# Recognition of an Hpt domain protein by a minibinder

The target is an Hpt domain protein from Thalassovita.

Target sequence: MINWERVQELYTELGAAEFSEVMEQLLDELHPIVEKLQAPDPLTVEADLHRLKSAAMNLGFADLADKCREVERHVQGLNTLHLKDTQEAAAPLHALLQCFDRSISVFDGEWSVHVAA

Starting binder sequence: NRRERRRRRQLKDILIMILRFPLDADDYDQSAYLAEIYEAIEKADVEESDKRRLRRAARRIEERGRRAA

Co-folded model of the target and the binder:
């Protein structure tokens, strides 16, 4: 789900005073990307997924990073088939969007317990 | 005070810049981004101890980029 060792590294590097504010700003920057993926643009969807995947890897959102990789594979297949076949990517995209919401909820609810160690 | 708030904002901005590092980009794009990070660290109006923290964070993210490649 979330790599809490990575989250703890971030807390140590950022410091207690800055951690929640920096994390909030980073996650707020991801919301427009995720919103755009709800109605993906075939011309930019691959770049949007790369951006989201890189952020997920940096923050320790391991499941989200994996979902981004899965959607990337489906999008690459669709690029060889045609835009009107986007229905095959619909289920992986839905799973990614749900994973994003769940990852945020888990992080917000649990980070303070994990960094206290 | 306004001076302290400005320094904290600069520190936050650089930390965000580091955390935006493109872990799945190629070596050229990663190297260019790292150069921008280090330039921003050296230009920042923050304490030297904060600059050392930022340099350590940048080095750790560089190491993660190499393993991801």
């Amino acid at each position: 789900m979330i790599n809490w060792e990575r989250v703890q590294e971030l807390y140590t590097e950022l410091g207690a005073a800055e951690f929640s504010e920096v994390m909030e700003q980073l996650l707020d920057e991801l919301h427009p990307i995720v919103e755009k993926l709800q109605a993906p643009d075939p011309l930019t969807v691959e770049a949007d997924l790369h951006r989201l995947k890189s952020a997920a890897m940096n923050l320790g959102f391991a499941d989200l990073a994996d979902k981004c990789r899965e959607v990337e594979r489906h999008v690459q297949g669709l690029n060889t088939l045609h835009l009107k076949d986007t229905q095959e990517a619909a289920a992986p995209l839905h799973a990614l969007l749900q994973c994003f919401d769940r990852s945020i909820s888990v992080f917000d609810g649990e980070w303070s317990v994990h960094v206290a160690a | 005070n306004r001076r302290e708030r400005r320094r904290r904002r600069q520190l936050k901005d650089i930390l965000i810049m580091i955390l935006r590092f493109p872990l799945d980009a190629d070596d050229y794009d990663q190297s260019a981004y790292l150069a921008e990070i280090y330039e921003a660290i050296e230009k920042a109006d923050v304490e030297e101890s904060d600059k050392r923290r930022l340099r350590r964070a940048a080095r750790r993210i560089e190491e993660r980029g190499r393993r991801a490649a």

Nothing here is measured in a laboratory: the structures and the effects of the edits are all computed predictions.

## The binder's loop and the helical turns before it

The first mutant carries L23I and A57D. In the binder's loop, Leu23 rests against target Met57 and Asn58 and makes a backbone hydrogen bond to Ser54; in its third helix, Ala57 grazes target Glu13. Swapped into the starting design, which serves as the baseline, the pair does not alter predicted binding. The binder shifts, bringing Ile23 against target His50 and Arg51 and Asp57 into a salt bridge with target Arg6. New contacts seem to offset lost ones, and neither edit is kept.

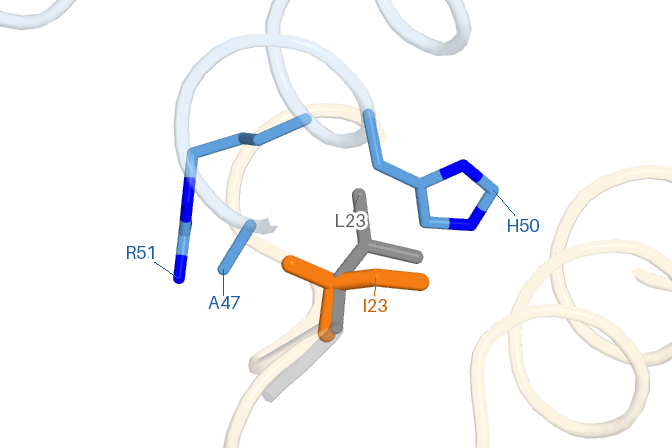
L23I near target Ala47, His50 and Arg51, with the old binder laid onto the new pose, the old side chain in gray, the new in orange and the target's residues in blue. Throughout, dashed lines are the polar contacts of just the one model drawn; the discussion ignores those that don't recur across predictions.

L19E and F21S come next. Leu19, in the binder's first helix, lies among target Leu10, Leu14 and Leu26, while loop residue Phe21 makes backbone hydrogen bonds to target Ser54 and Asn58. With both edits, modelled affinity holds, and the baseline stands. Ser21 loses touch, but Glu19 still meets target Leu10 and Leu26 and pairs with Arg6, which may compensate for placing a charge among leucines.

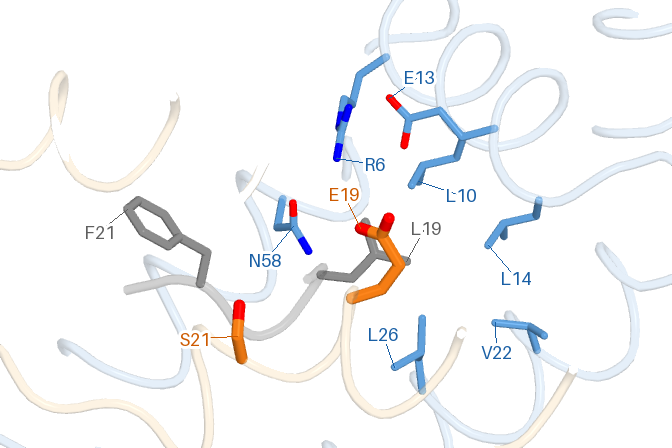
L19E and F21S, with target residues including Arg6, Leu10, Leu26 and Asn58.

L15A shortens a leucine that touches target Leu14, and R20P removes an arginine paired with target Glu29. The model predicts impaired binding, and both are dropped. No reliable placement of the binder emerges. Alanine offers less hydrophobic surface and proline can distort a helix, so either could be responsible.

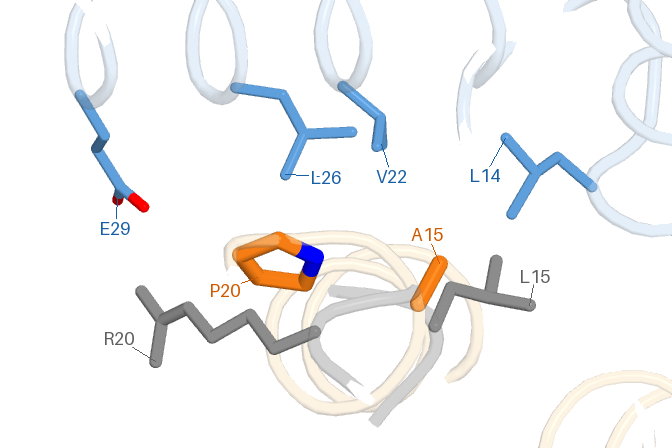
R20P and L15A, with target Leu14, Val22, Leu26 and Glu29.

## The first and third helices

L19H again changes the residue among the target's leucines, while R64L removes a third-helix arginine that presses against the like charge of target Arg6. Introduced into the baseline, they leave computed binding unchanged and are not retained. His19 touches target Leu10 and Leu26 and hydrogen-bonds to Glu13, while Leu64 only skims target Met57 and Asn58. Any relief of repulsion may be offset by the lost salt bridge between binder Asp24 and target Lys53.

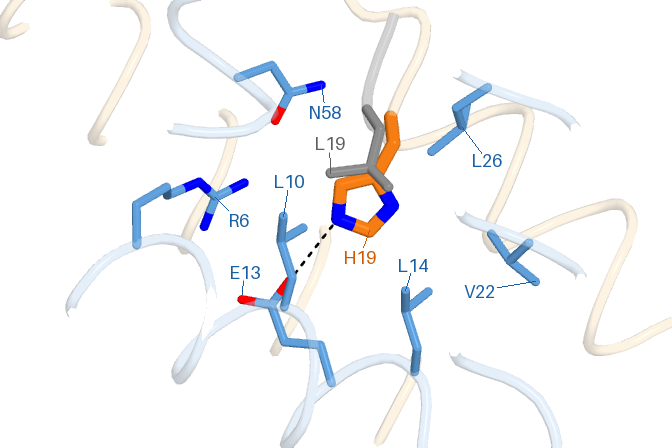
L19H, with target residues including Leu10, Glu13, Leu26 and Asn58.

I16E replaces an isoleucine lying against target Gln25 and Leu26, and A68I changes an alanine with no lasting target contact. As a result, predicted affinity decreases, and the mutant is set aside. Its position on the target is uncertain. A carboxylate beside the target's hydrophobic Leu26 and acidic Glu29 is a plausible cause, although A68I cannot be excluded.

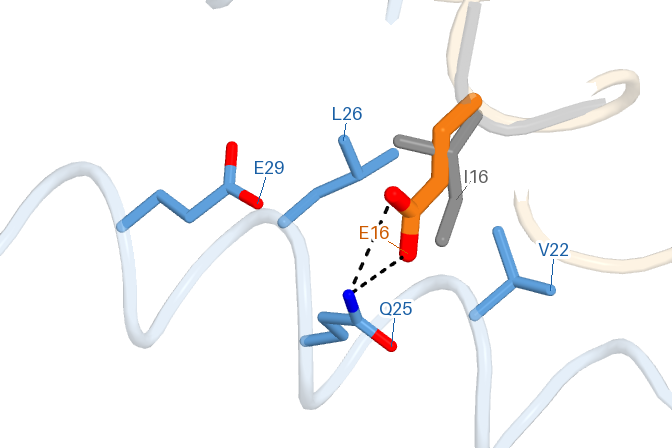
I16E, with target Val22, Gln25, Leu26 and Glu29.

A57E and R64Y both alter the third helix, where the alanine hardly reaches target Glu13 and the arginine abuts target Arg6. The prediction is unaltered binding, so the baseline remains. Tyr64 leans on that same Arg6, and Glu57 forms a salt bridge with it but also approaches target Glu13. Attraction and repulsion may cancel.

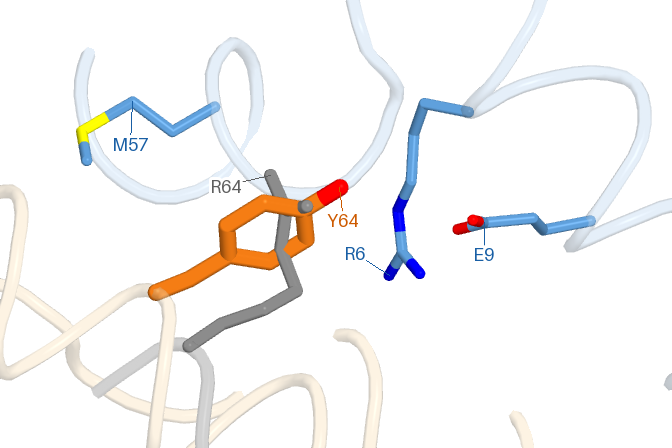
R64Y, with target Arg6, Glu9 and Met57.

I16T puts a small polar side chain where isoleucine meets target Gln25 and Leu26; S31A changes a second-helix serine with no stable target contact. Placed in the baseline, the pair makes no clear difference to modelled binding and is left behind. Thr16 keeps only the contact with target Gln25, suggesting that packing against Leu26 from this position is dispensable.

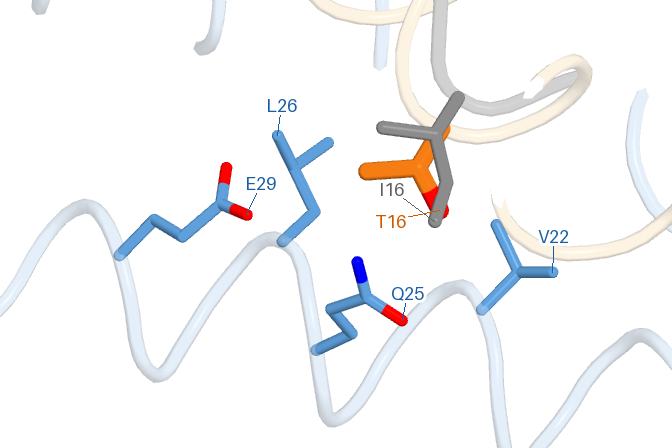
I16T beside target Val22, Gln25, Leu26 and Glu29.

L15Y enlarges the residue touching target Leu14, and I61V trims one that brushes target Arg6 and Asn58. Expected affinity holds, and neither edit is adopted. Tyr15 stays on target Leu14 and hydrogen-bonds to the backbone of Glu13, while binder Val61 remains peripheral. The new bond may do little more than replace one with water.

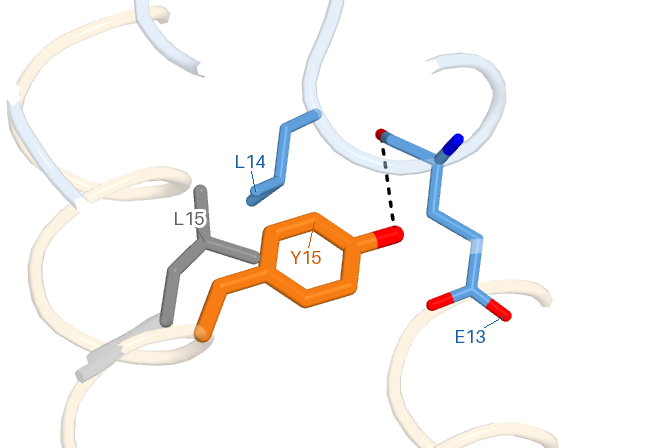
L15Y, with target Glu13 and Leu14.

## The loop and the charged rim

L23N makes the loop's contact with target Met57 and Asn58 polar, and A57G removes the methyl group near target Glu13. The model reports essentially unaltered binding, and the baseline is kept. It cannot place this mutant with confidence, so contacts offer no explanation.

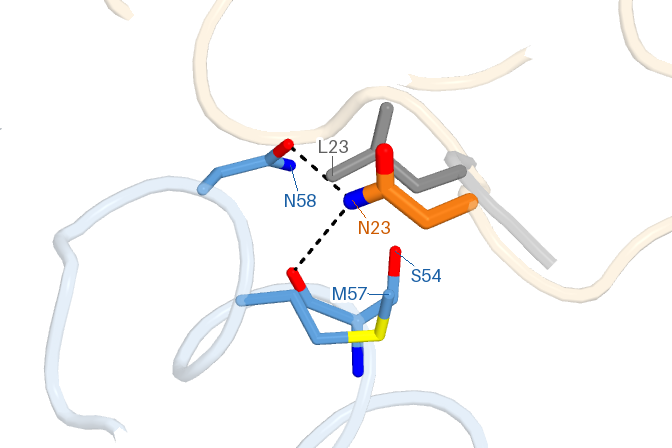
L23N, with target Ser54, Met57 and Asn58.

R8K changes an arginine early in the first helix that forms a salt bridge with target Glu18. Swapped into the baseline, it does not alter predicted binding and is not kept. The binding geometry is uncertain, but preserving the positive charge may be enough.

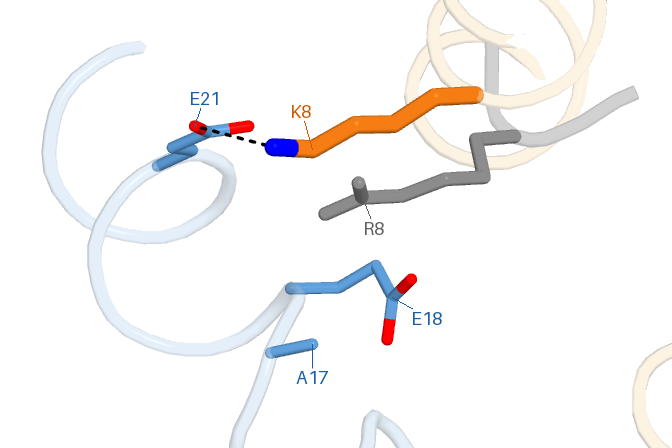
R8K, with target Ala17, Glu18 and Glu21.

K12E reverses the charge of a lysine that lies across target Glu21 and Val22 and hydrogen-bonds to Gln25. After this edit, computed affinity holds, leaving the baseline as it is. Glu12 touches target Glu18 and Val22, and binder Arg53 replaces binder Arg8 as the partner of Glu18. Positive charge at binder position 12 appears unnecessary.

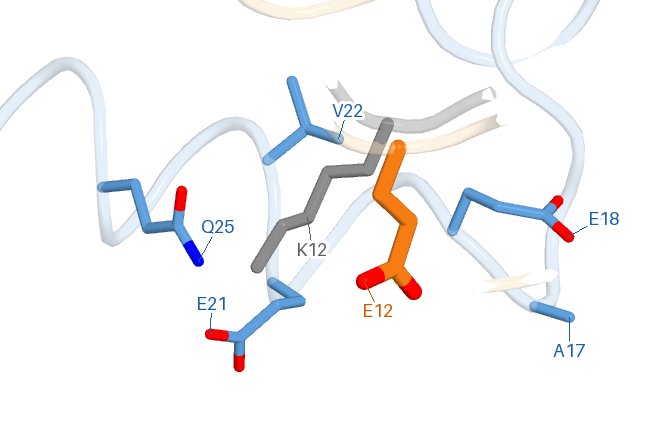
K12E, with target residues including Glu18, Glu21, Val22 and Gln25.

## The hydrophobic face of the first helix

L19F puts a ring where leucine meets target Leu10, Leu14 and Leu26, and A57I enlarges the alanine near target Glu13. The modelled result is unaltered binding, and neither edit goes forward. Without a dependable structure, the fit of the larger side chains remains unknown.

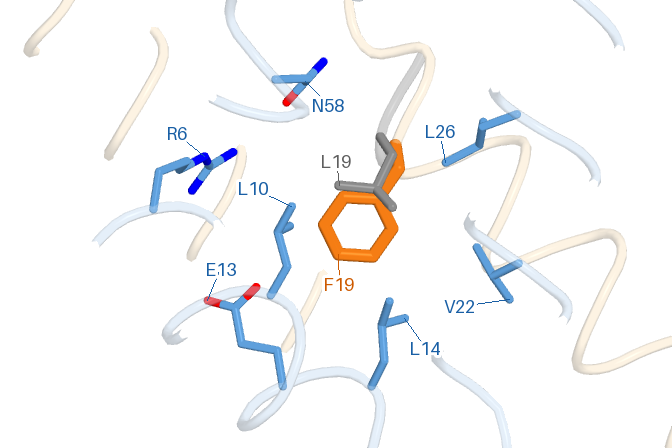
L19F, with target residues including Leu10, Leu14, Val22 and Leu26.

L19I changes only the branching of the side chain among those leucines. Built into the baseline, it leaves expected binding about the same and is passed over. Ile19 preserves the leucine contacts and the backbone hydrogen bond to target Asn58. That bond also survives with glutamate and histidine, which may help explain the position's tolerance.

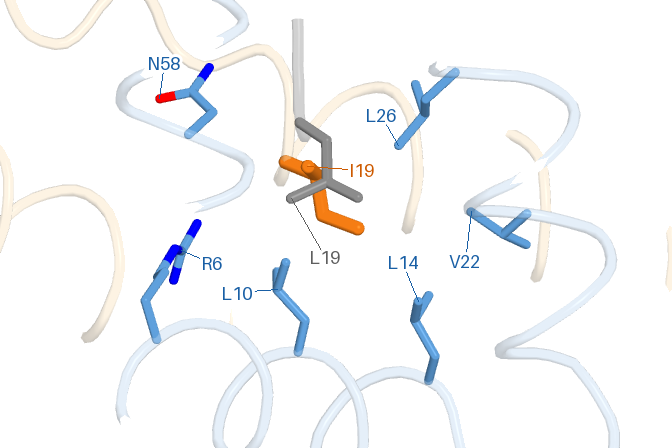
L19I, with target residues including Leu10, Leu14, Leu26 and Asn58.

L15F replaces the leucine resting on target Leu14 with an aromatic residue. As a result, predicted affinity increases, and this mutant becomes the baseline. Phe15 covers both target Glu13 and Leu14, although binder Arg8 loses its salt bridge to target Glu18. Broader nonpolar packing is the likely benefit. Tyrosine has a similar ring yet brings no gain, perhaps because of its hydroxyl or the accompanying I61V.

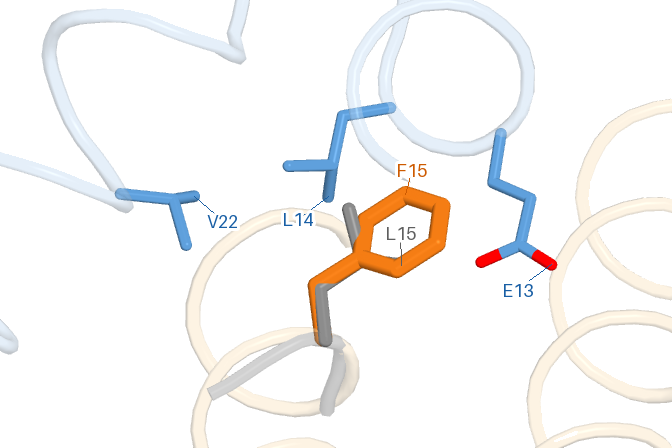
L15F, with target Glu13, Leu14 and Val22.

I18R introduces a long, charged side chain in place of an isoleucine that makes no consistent contact with the target. The model predicts weaker binding, and the edit is discarded. The complex is too uncertain to show why, though arginine might disturb the packing of the binder's own helices.

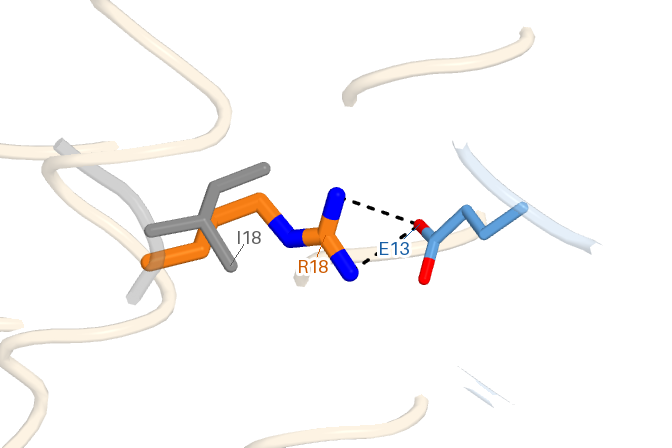
I18R, with target Glu13.

K12V and R20V remove positive charges from the first helix, where the lysine now touches only target Val22 and the arginine pairs with target Glu29. Swapped into the baseline, they boost predicted binding, and both are carried forward. Val12 nestles against target Glu21, Val22 and Gln25, while Val20 lightly brushes several target residues, including Leu26 and Arg51. Binder Arg8 gains salt bridges to target Glu18 and Glu21 and a hydrogen bond to the backbone of Ala17. Compact side chains may let the helix settle more favorably, but neither valine can be credited alone.

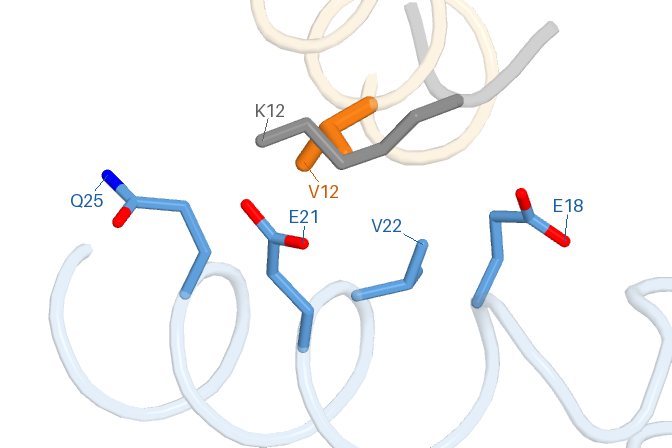
K12V, with target Glu18, Glu21, Val22 and Gln25.

## Around target Met57 and the leucine patch

D24E lengthens a loop aspartate that hydrogen-bonds to target His50 and pairs with Lys53. R64F replaces the arginine that crowds target Arg6 and now also bonds to the backbone of Met57. With these edits, computed affinity rises, and both join the baseline. Glu24 lies along target Lys53 and Met57 and forms salt bridges with Lys53 and Arg69, despite nearby Glu72. Phe64 rests on target Arg6 and Met57, and binder Arg67 pairs with target Glu9, though it too comes near Arg6. The acid's longer reach and the uncharged ring may both contribute.

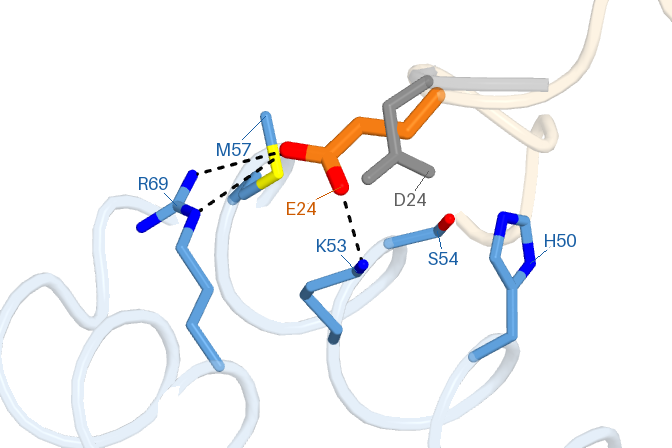
D24E, with target residues including His50, Lys53, Met57 and Arg69.

I16V trims the isoleucine now touching target Gln25, Leu26 and Glu29, while A57F enlarges an alanine that no longer reliably reaches the target. The prediction is improved binding, and the pair enters the baseline. Val16 sits against target Val22, Gln25 and Leu26, and Phe57 spans target Leu10, Glu13 and Leu14. The ring plausibly extends the hydrophobic interface in a way that aspartate, glutamate, glycine and isoleucine do not, although its effect is not separated from the valine's.

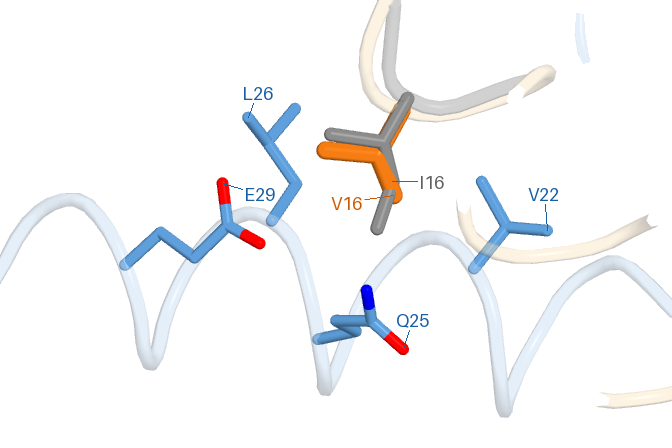
I16V, with target Val22, Gln25, Leu26 and Glu29.

I18Q puts a neutral amide in place of an isoleucine that now just grazes target Asn58. Added to the baseline, it strengthens modelled binding and is kept. Gln18 hardly touches the target either, but binder Phe21 regains a backbone hydrogen bond to target Asn58 as binder Ile61 loses contact with it. The glutamine's own contacts do not explain the gain, which may be indirect.

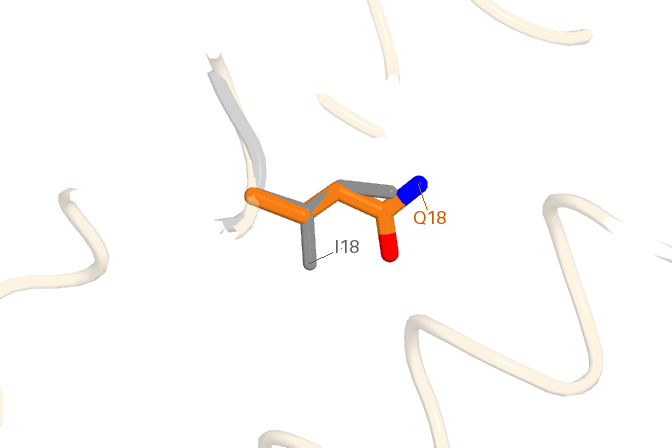
I18Q, with no target residue close enough to be drawn.

## The interface as a whole

This last mutant is the best design overall. It carries K12V, L15F, I16V, I18Q, R20V, D24E, A57F and R64F, has a confidently modelled interface, and is predicted to bind far better than the starting design.

Final binder sequence: NRRERRRRRQLVDIFVMQLVFPLEADDYDQSAYLAEIYEAIEKADVEESDKRRLRRFARRIEEFGRRAA

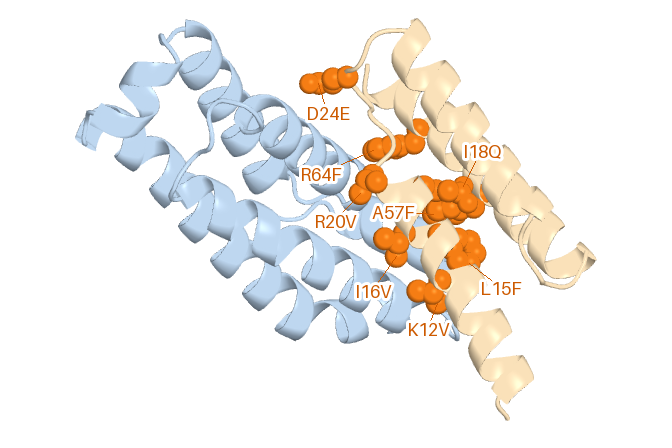
The whole final complex, with the target in pale blue, the binder in pale orange and the side chains that differ from the start as orange spheres.

The predictions favor a binder that covers target Leu10, Leu14, Val22 and Leu26 with nonpolar side chains. Phenylalanine at binder position 15 has the clearest support, since it helps as a single edit. Valines at 12, 16 and 20 and phenylalanines at 57 and 64 are favored as members of pairs, with Phe64 extending the contact to target Arg6 and Met57. Binder position 19 is central but tolerant, and nothing tried there outperforms leucine.

Around this core, the favored design matches the target's charges. Binder Arg8, Arg53, Arg60 and Arg67 meet the acidic stretch formed by target Glu9, Glu13, Glu18 and Glu21, while binder Glu24 reaches target Lys53 and Arg69. Backbone hydrogen bonds tie binder Leu19 and Phe21 to target Asn58. At binder position 18, the predictions prefer neutral glutamine and argue against arginine. Less certainly, because these edits come in pairs, they also argue against glutamate at 16 and against alanine at 15 combined with proline at 20.